Biochemist: What surface does the binder cover on our target, the YCII-related domain-containing protein from Actinomycetes?

Structural biologist: Mostly the exposed face of a helix, with a little of the nearby structure. The binder is an 87-residue helical miniprotein. Every structure and every verdict on binding here is computed, and none is measured.

Biochemist: The target's sequence is: MYVILIDYTSELEDIDSALDAHGIWLNENYAAGRFLASGRREPRTGGVILAANRPREEIEAAVAKDPFALRGLAKHAIVEFHPSRVADDSLAKLFGD

The starting binder is: SSLEERRFRYAIKAAQYYASEIFRELGEGRESWEIAYDYYRELLSQFLTEEELEEMERIFEESESAEELLERMREFLARALEEFANR

Computed backbone of the complex, before any changes:
């Protein structure tokens, strides 16, 4: 599984100008089952995406197509991890365990 | 399941957005029509039955404008989603 960390490197005005396209990119990746959850950071310095257990190359290719990445508005870090403990069985199924 | 239904909803939103943007940016010529069709098929084929895929093709063949196409696709996909939710 993956945690994708998005750090804004541009003014919020530029980020806001790409929000609609970024939202559609999120929808595409939810539809594909690549993304499980996402949200804005607090304070508003970026975002976090929880990605499913897919080949790393698939997640890297998806991240490269983020409008924030294509327009040079943010930096993305992809952290891979292997869940060893979960709160309940429904989460274990969702995480591929 | 509600997860698969939610994925279908996301696919519909993405396909409608990309098709609308293609027509806005490139006009309504043959190339734009083909690009829009490819987006709908790529994003939606995993959720549609064979019969529904054939209906989507008819909508593309019969529609005479981007406005008509986008509206007919919206109505078709709303019905397809409702039927998907009942499976």
């Amino acid at each position: 599984m993956y945690v994708i960390l998005i750090d804004y490197t541009s003014e919020l005005e530029d980020i806001d100008s790409a929000l609609d396209a970024h939202g559609i990119w999120l929808n595409e990746n939810y539809a594909a089952g690549r993304f499980l959850a996402s949200g804005r950071r607090e304070p508003r310095t970026g975002g976090v995406i929880l990605a499913a257990n897919r080949p790393r190359e698939e997640i890297e290719a998806a991240v490269a197509k983020d409008p924030f990445a294509l327009r040079g508005l943010a930096k993305h870090a992809i952290v891979e991890f292997h869940p060893s403990r979960v709160a309940d069985d429904s989460l274990a199924k969702l995480f591929g365990d | 399941s509600s997860l698969e239904e939610r994925r279908f909803r996301y696919a519909i939103k993405a396909a409608q957005y990309y098709a609308s943007e293609i027509f806005r940016e490139l006009g309504e010529g043959r190339e734009s029509w083909e690009i829009a069709y490819d987006y709908y098929r790529e994003l939606l084929s995993q959720f549609l039955t064979e019969e529904e895929l054939e209906e989507m093709e008819r909508i593309f063949e019969e529609s005479e404008s981007a406005e008509e196409l986008l509206e007919r696709m919206r109505e078709f996909l709303a019905r397809a989603l409702e039927e998907f939710a009942n499976r």

How do they meet?

Structural biologist: Mainly through the binder's first helix. Its R7 hydrogen-bonds to the backbone of target A31, and its Y10 lies against target N27, Y30 and A31. Binder Y17 and Y18 cover target I24. Target E28 takes a hydrogen bond from Y18 and touches binder A14 and, from the second helix, L43. Each trial mutates the best design so far, the reference, and is compared with it.

Biochemist: What do L3W and A14D do in the first trial?

Structural biologist: They make the design less likely to bind, by the model. Binder L3 only grazes target L94 and A14 rests against target E28, while the variant has no reliable placement. Aspartate beside a glutamate could be repelled, though the bulky tryptophan may contribute too.

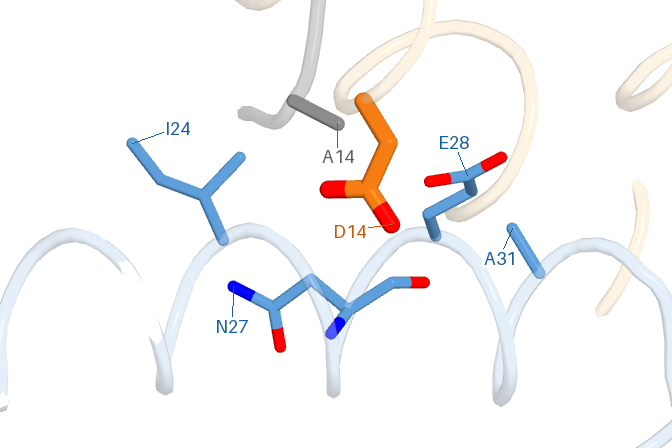
Binder A14D near target I24, N27, E28 and A31, with the old side chain gray, the new one orange and target residues blue. Each close-up shows one of several predicted models, with close polar atoms joined by dashes; the text follows the consensus of the predictions, so the two can differ.

Biochemist: And Y10V with Y18N?

Structural biologist: Binding is predicted to be less likely, and the model cannot settle on an arrangement. The pair removes the ring against target N27, Y30 and A31 and the one that reaches I24 and E28. Both replacements are smaller and less comfortable in helices, so either could be responsible.

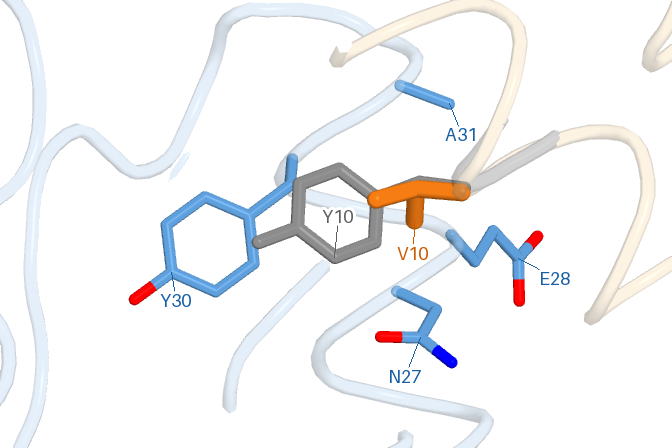
Binder Y10V, overlaid on the reference pose, near target N27, E28, Y30 and A31.

Biochemist: What about L3F with Y17Q?

Structural biologist: By the model, this design is more likely to bind, and it becomes the reference. F3 nestles against target L36 and L94, a hydrophobic patch the leucine hardly reached. Q17 keeps the contact with target I24 and adds a hydrogen bond to the backbone of D20. Both look useful, but I can't divide the credit.

Their neighbours adjust too. Binder Y39, on the second helix, replaces Y18 as the hydrogen-bond partner of target E28, and binder A14 shifts from E28 to N27. Binder E21 ends up near target D20, which shares its negative charge.

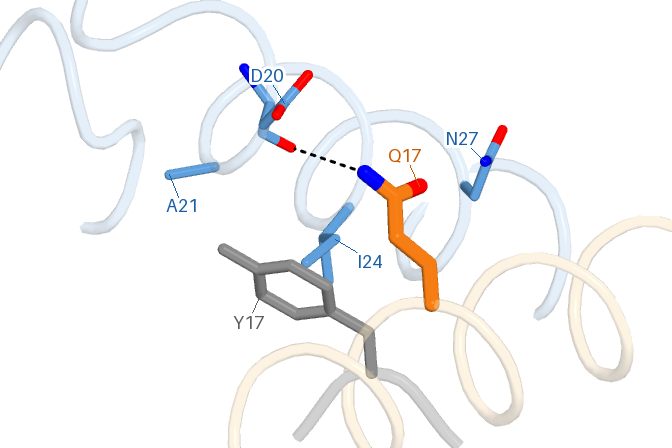
Binder Y17Q near target D20, A21, I24 and N27.

Biochemist: What happens with E21M?

Structural biologist: The predicted likelihood of binding rises, so the reference now includes M21. The charge beside target D20 is gone, and the flexible, nonpolar methionine lies against I24. Binder A14 also regains its contact with target E28. This single mutation earns the credit, probably by both relieving repulsion and covering a hydrophobic side chain.

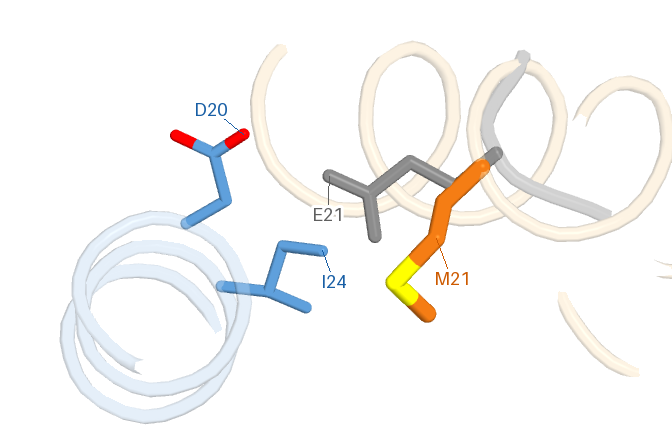
Binder E21M near target D20 and I24.

Biochemist: How does R7K with Y10R fare?

Structural biologist: The model finds it far less likely to bind, with no dependable pose. Lysine keeps R7's charge but may not reproduce its hydrogen bond to the backbone of target A31. Arginine at binder position 10 also puts a flexible, charged chain where a ring met uncharged target residues.

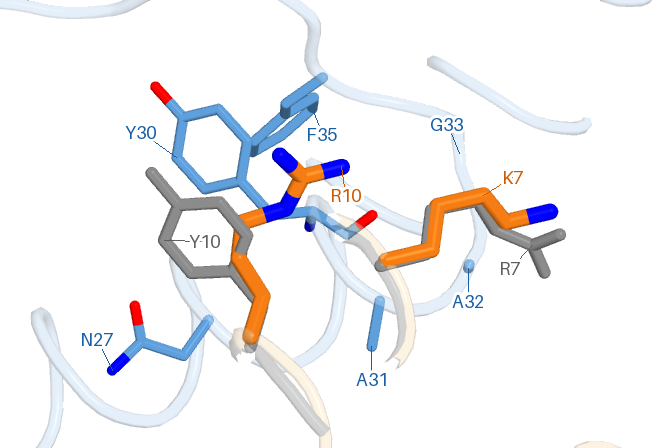
Binder Y10R and R7K, overlaid on the reference pose, near target N27, Y30, A31, A32, G33 and F35.

Biochemist: And Q16L?

Structural biologist: It is about as likely to bind as before, by the model, so the reference stands. Although position 16 is on the binder's first helix, neither residue makes lasting contact with the target. The leucine seems to have nothing there to cover.

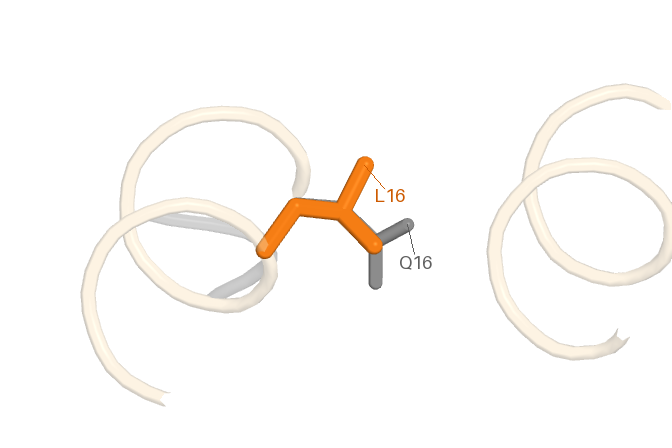
Binder Q16L, with no target residue close enough to be drawn.

Biochemist: What comes of Y10A with Q46F?

Structural biologist: That pair is less likely to bind in the prediction. Binder A10 still touches target N27, Y30 and A31, though a methyl group presumably covers less than a ring. On the second helix, Q46 brushes target A31, whereas F46 makes no consistent contact. Binder R7 gains target G33, and A14 loses E28. So the pose can survive without the tyrosine, but I can't assign the cost to either mutation.

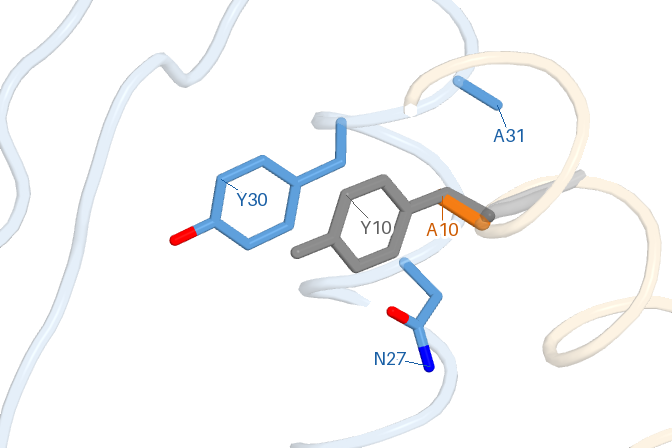
Binder Y10A near target N27, Y30 and A31.

Biochemist: What about K13A with Y39F?

Structural biologist: They leave the design much less likely to bind, by the model. Binder K13 lies along target N27, which alanine scarcely reaches. F39 still touches target E28 but lacks the hydroxyl that hydrogen-bonded to it. Either loss could matter, and a carboxylate is generally better served by a donor than by a bare ring.

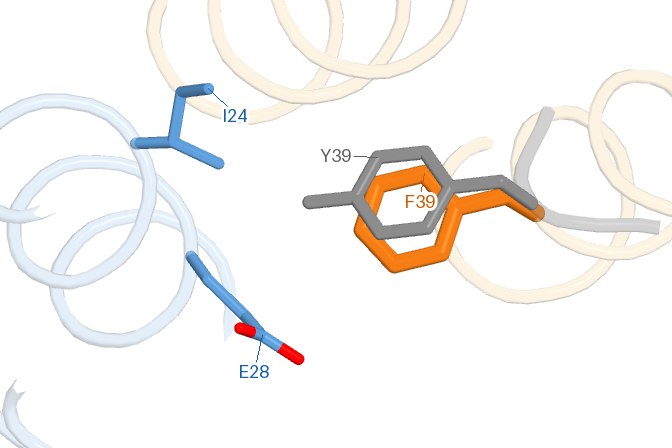
Binder Y39F near target I24 and E28.

Biochemist: And Y10L by itself?

Structural biologist: Predicted binding becomes far less likely, and no convincing complex forms. Here the loss belongs to binder position 10 alone. Since alanine keeps the pose, missing bulk is an incomplete explanation. I infer that shape matters: a flat ring fits against target N27, Y30 and A31 in a way that branched leucine doesn't.

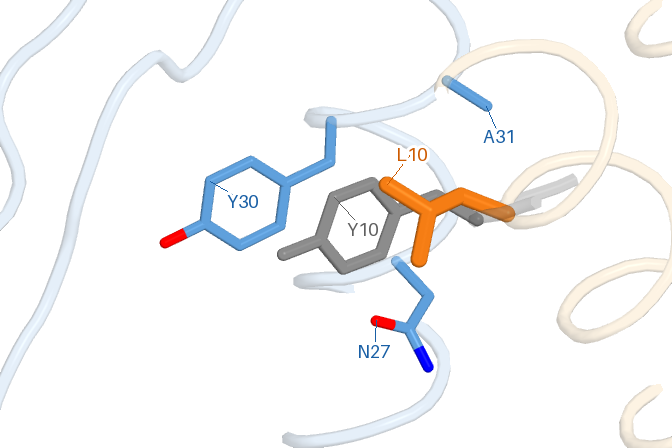
Binder Y10L near target N27, Y30 and A31.

Biochemist: How about Y10W with Y39D?

Structural biologist: The design is much less likely to bind, according to the model, and its position is uncertain. Tryptophan may be too large for Y10's place beside target Y30, while aspartate swaps the donor to target E28 for a like charge. The trial can't tell us whether tryptophan alone is tolerated.

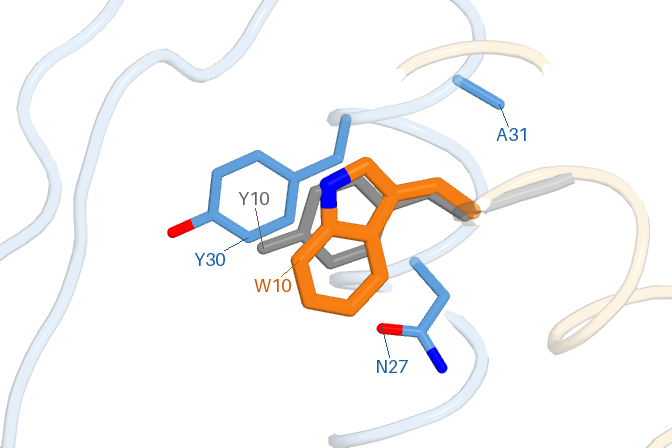
Binder Y10W near target N27, Y30 and A31.

Biochemist: What do A14L and Y18I give?

Structural biologist: A design far less likely to bind, by the model, and without a trustworthy pose. Binder A14 sits close against target N27 and E28, where leucine may not fit. Isoleucine also replaces the ring on target I24 with a shorter, branched chain. Their effects can't be separated here.

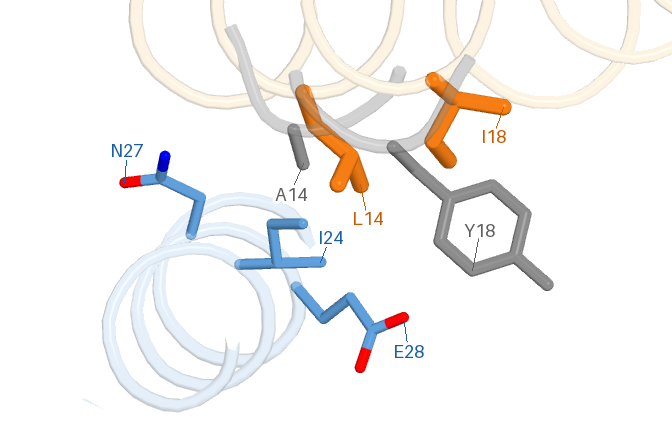
Binder A14L and Y18I near target I24, N27 and E28.

Biochemist: And R7T with K13I?

Structural biologist: The modelled likelihood of binding drops sharply. Binder T7 still touches target A31 but loses the backbone hydrogen bond, and I13 only skims target N27. The pose survives, yet these shorter side chains seem to lack the reach of arginine and lysine.

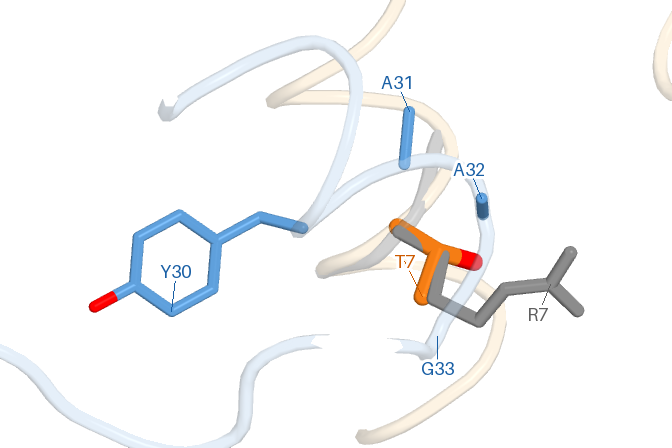
Binder R7T near target Y30, A31, A32 and G33.

Biochemist: What does A11F do?

Structural biologist: It makes binding far less likely in the model, which finds no secure placement. Binder A11 has only a glancing contact with target A31, but that needn't mean spare room. A phenyl ring could push the partners apart or disturb the binder's own packing.

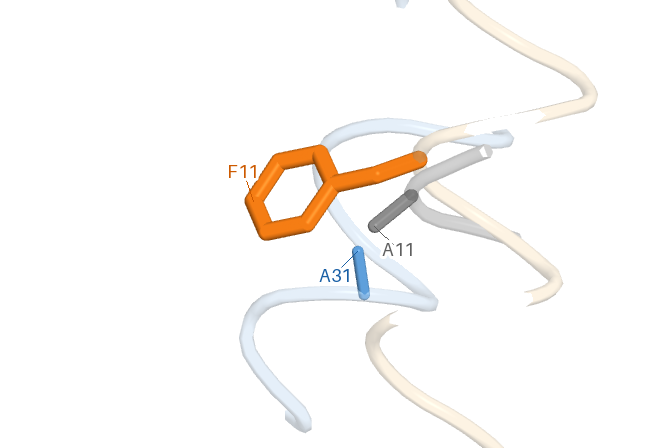
Binder A11F near target A31.

Biochemist: How do R7G and Y10Q turn out?

Structural biologist: Much less likely to bind, by the model, with the pose unresolved. Glycine removes the side chain that bonds to target A31 and tends to loosen a helix. Glutamine offers target N27 and Y30 no ring. Both mutations disturb the same patch, so they remain joint suspects.

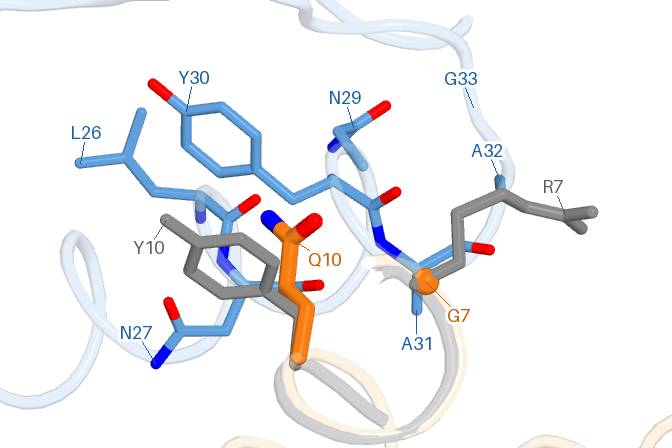
Binder R7G and Y10Q, overlaid on the reference pose, near target N27, Y30, A31, A32 and G33.

Biochemist: And A14L alone?

Structural biologist: The prediction is that it is far less likely to bind, again with no clear docking position. So leucine does the damage without help from Y18I. Binder position 14 apparently needs to be small to approach target N27 and E28, which would also fit the earlier result with aspartate.

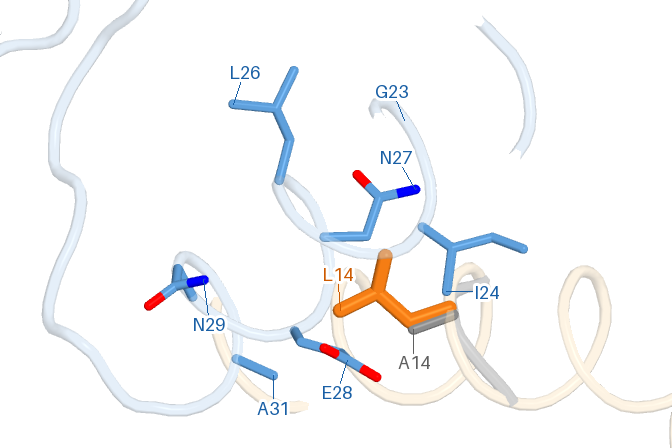
Binder A14L, overlaid on the reference pose, near target I24, N27, E28 and A31.

Biochemist: What about R7L with Y10K?

Structural biologist: By the model, binding is far less likely, and the binder has no settled location. Leucine's side chain cannot hydrogen-bond to target A31, and lysine brings a charge to Y10's uncharged patch. That suggests keeping the original pair, although R7 is never mutated alone.

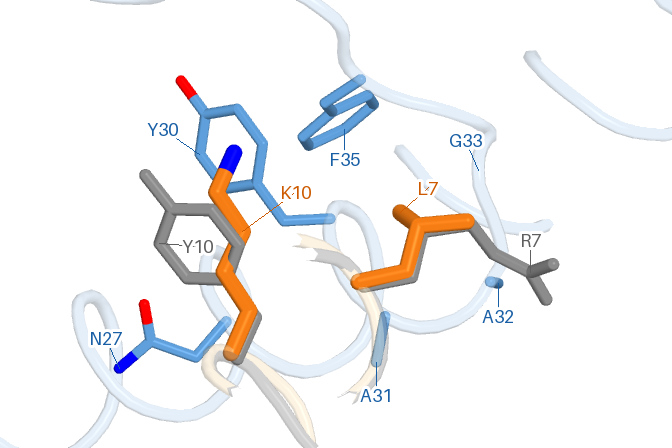
Binder R7L and Y10K, overlaid on the reference pose, near target N27, Y30, A31, A32, G33 and F35.

Biochemist: And F3A with Y18L?

Structural biologist: That variant comes out much less likely to bind in the model. Binder A3 no longer reaches target L36 and L94. L18 still meets target I24, but binder Y39 loses both its hydrogen bond and its packing with E28. The vacated hydrophobic patch is a plausible cause, though leucine might be what unsettles Y39.

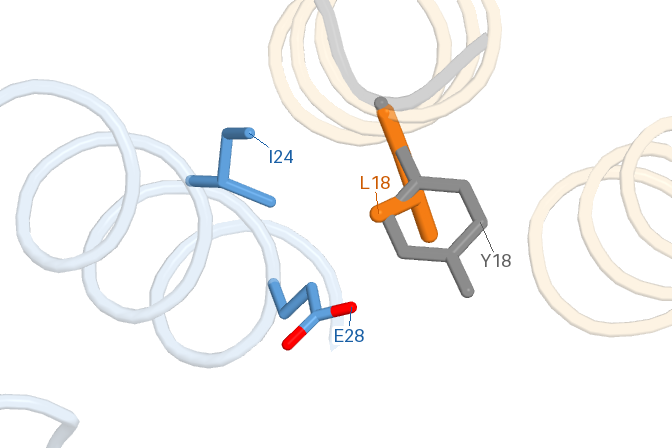
Binder Y18L near target I24 and E28.

Biochemist: What happens with Y18K and Y40A?

Structural biologist: The design is more likely to bind, by the model, and both mutations enter the reference. The contacts don't explain why. Binder K18 only brushes target I24, where tyrosine sat against it, and A14 loses target E28. Position 40, on the binder's second helix, has no persistent target contact before or after. Lysine might complement nearby acidic target residues, but no salt bridge appears, and alanine could act through the binder's fold.

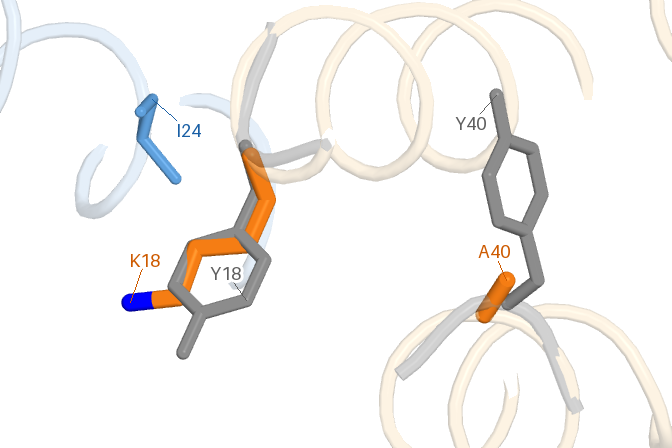
Binder Y18K and Y40A, with target I24.

Biochemist: Which design is best overall?

Structural biologist: That last one, carrying L3F, Y17Q, E21M, Y18K and Y40A. By the model, it is far more likely to bind than the start, and its interface is confidently predicted.

Its sequence is: SSFEERRFRYAIKAAQQKASMIFRELGEGRESWEIAYDYARELLSQFLTEEELEEMERIFEESESAEELLERMREFLARALEEFANR

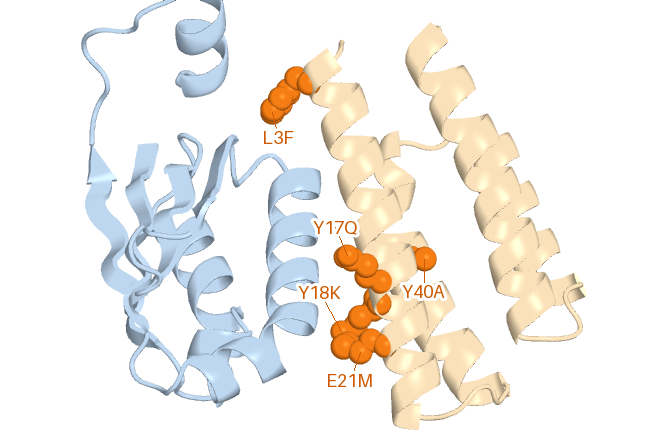
The final complex, with the target pale blue, the binder pale orange and side chains that differ from the start as orange spheres.

Biochemist: So what does this target want from a binder?

Structural biologist: The predictions favor one helix carrying most of the interface. They favor phenylalanine at binder position 3 against target L36 and L94, arginine at 7 bonding to the backbone of A31, and tyrosine at 10 across N27, Y30 and A31. Glutamine at 17 and methionine at 21 cover target I24, with Q17 hydrogen-bonding to N27 in the final design. From the second helix, Y39 supplies a donor to target E28. Keeping the long K13 also looks prudent, and position 18 needs no ring, at least alongside A40.

They disfavor bulk in place of the alanines at binder positions 11 and 14, leucine at 10, and probably acidic side chains facing target D20 or E28. The single mutations at 10, 11, 14 and 21 give the clearest predicted evidence, while the rest of this advice depends on paired mutations and modelled contacts.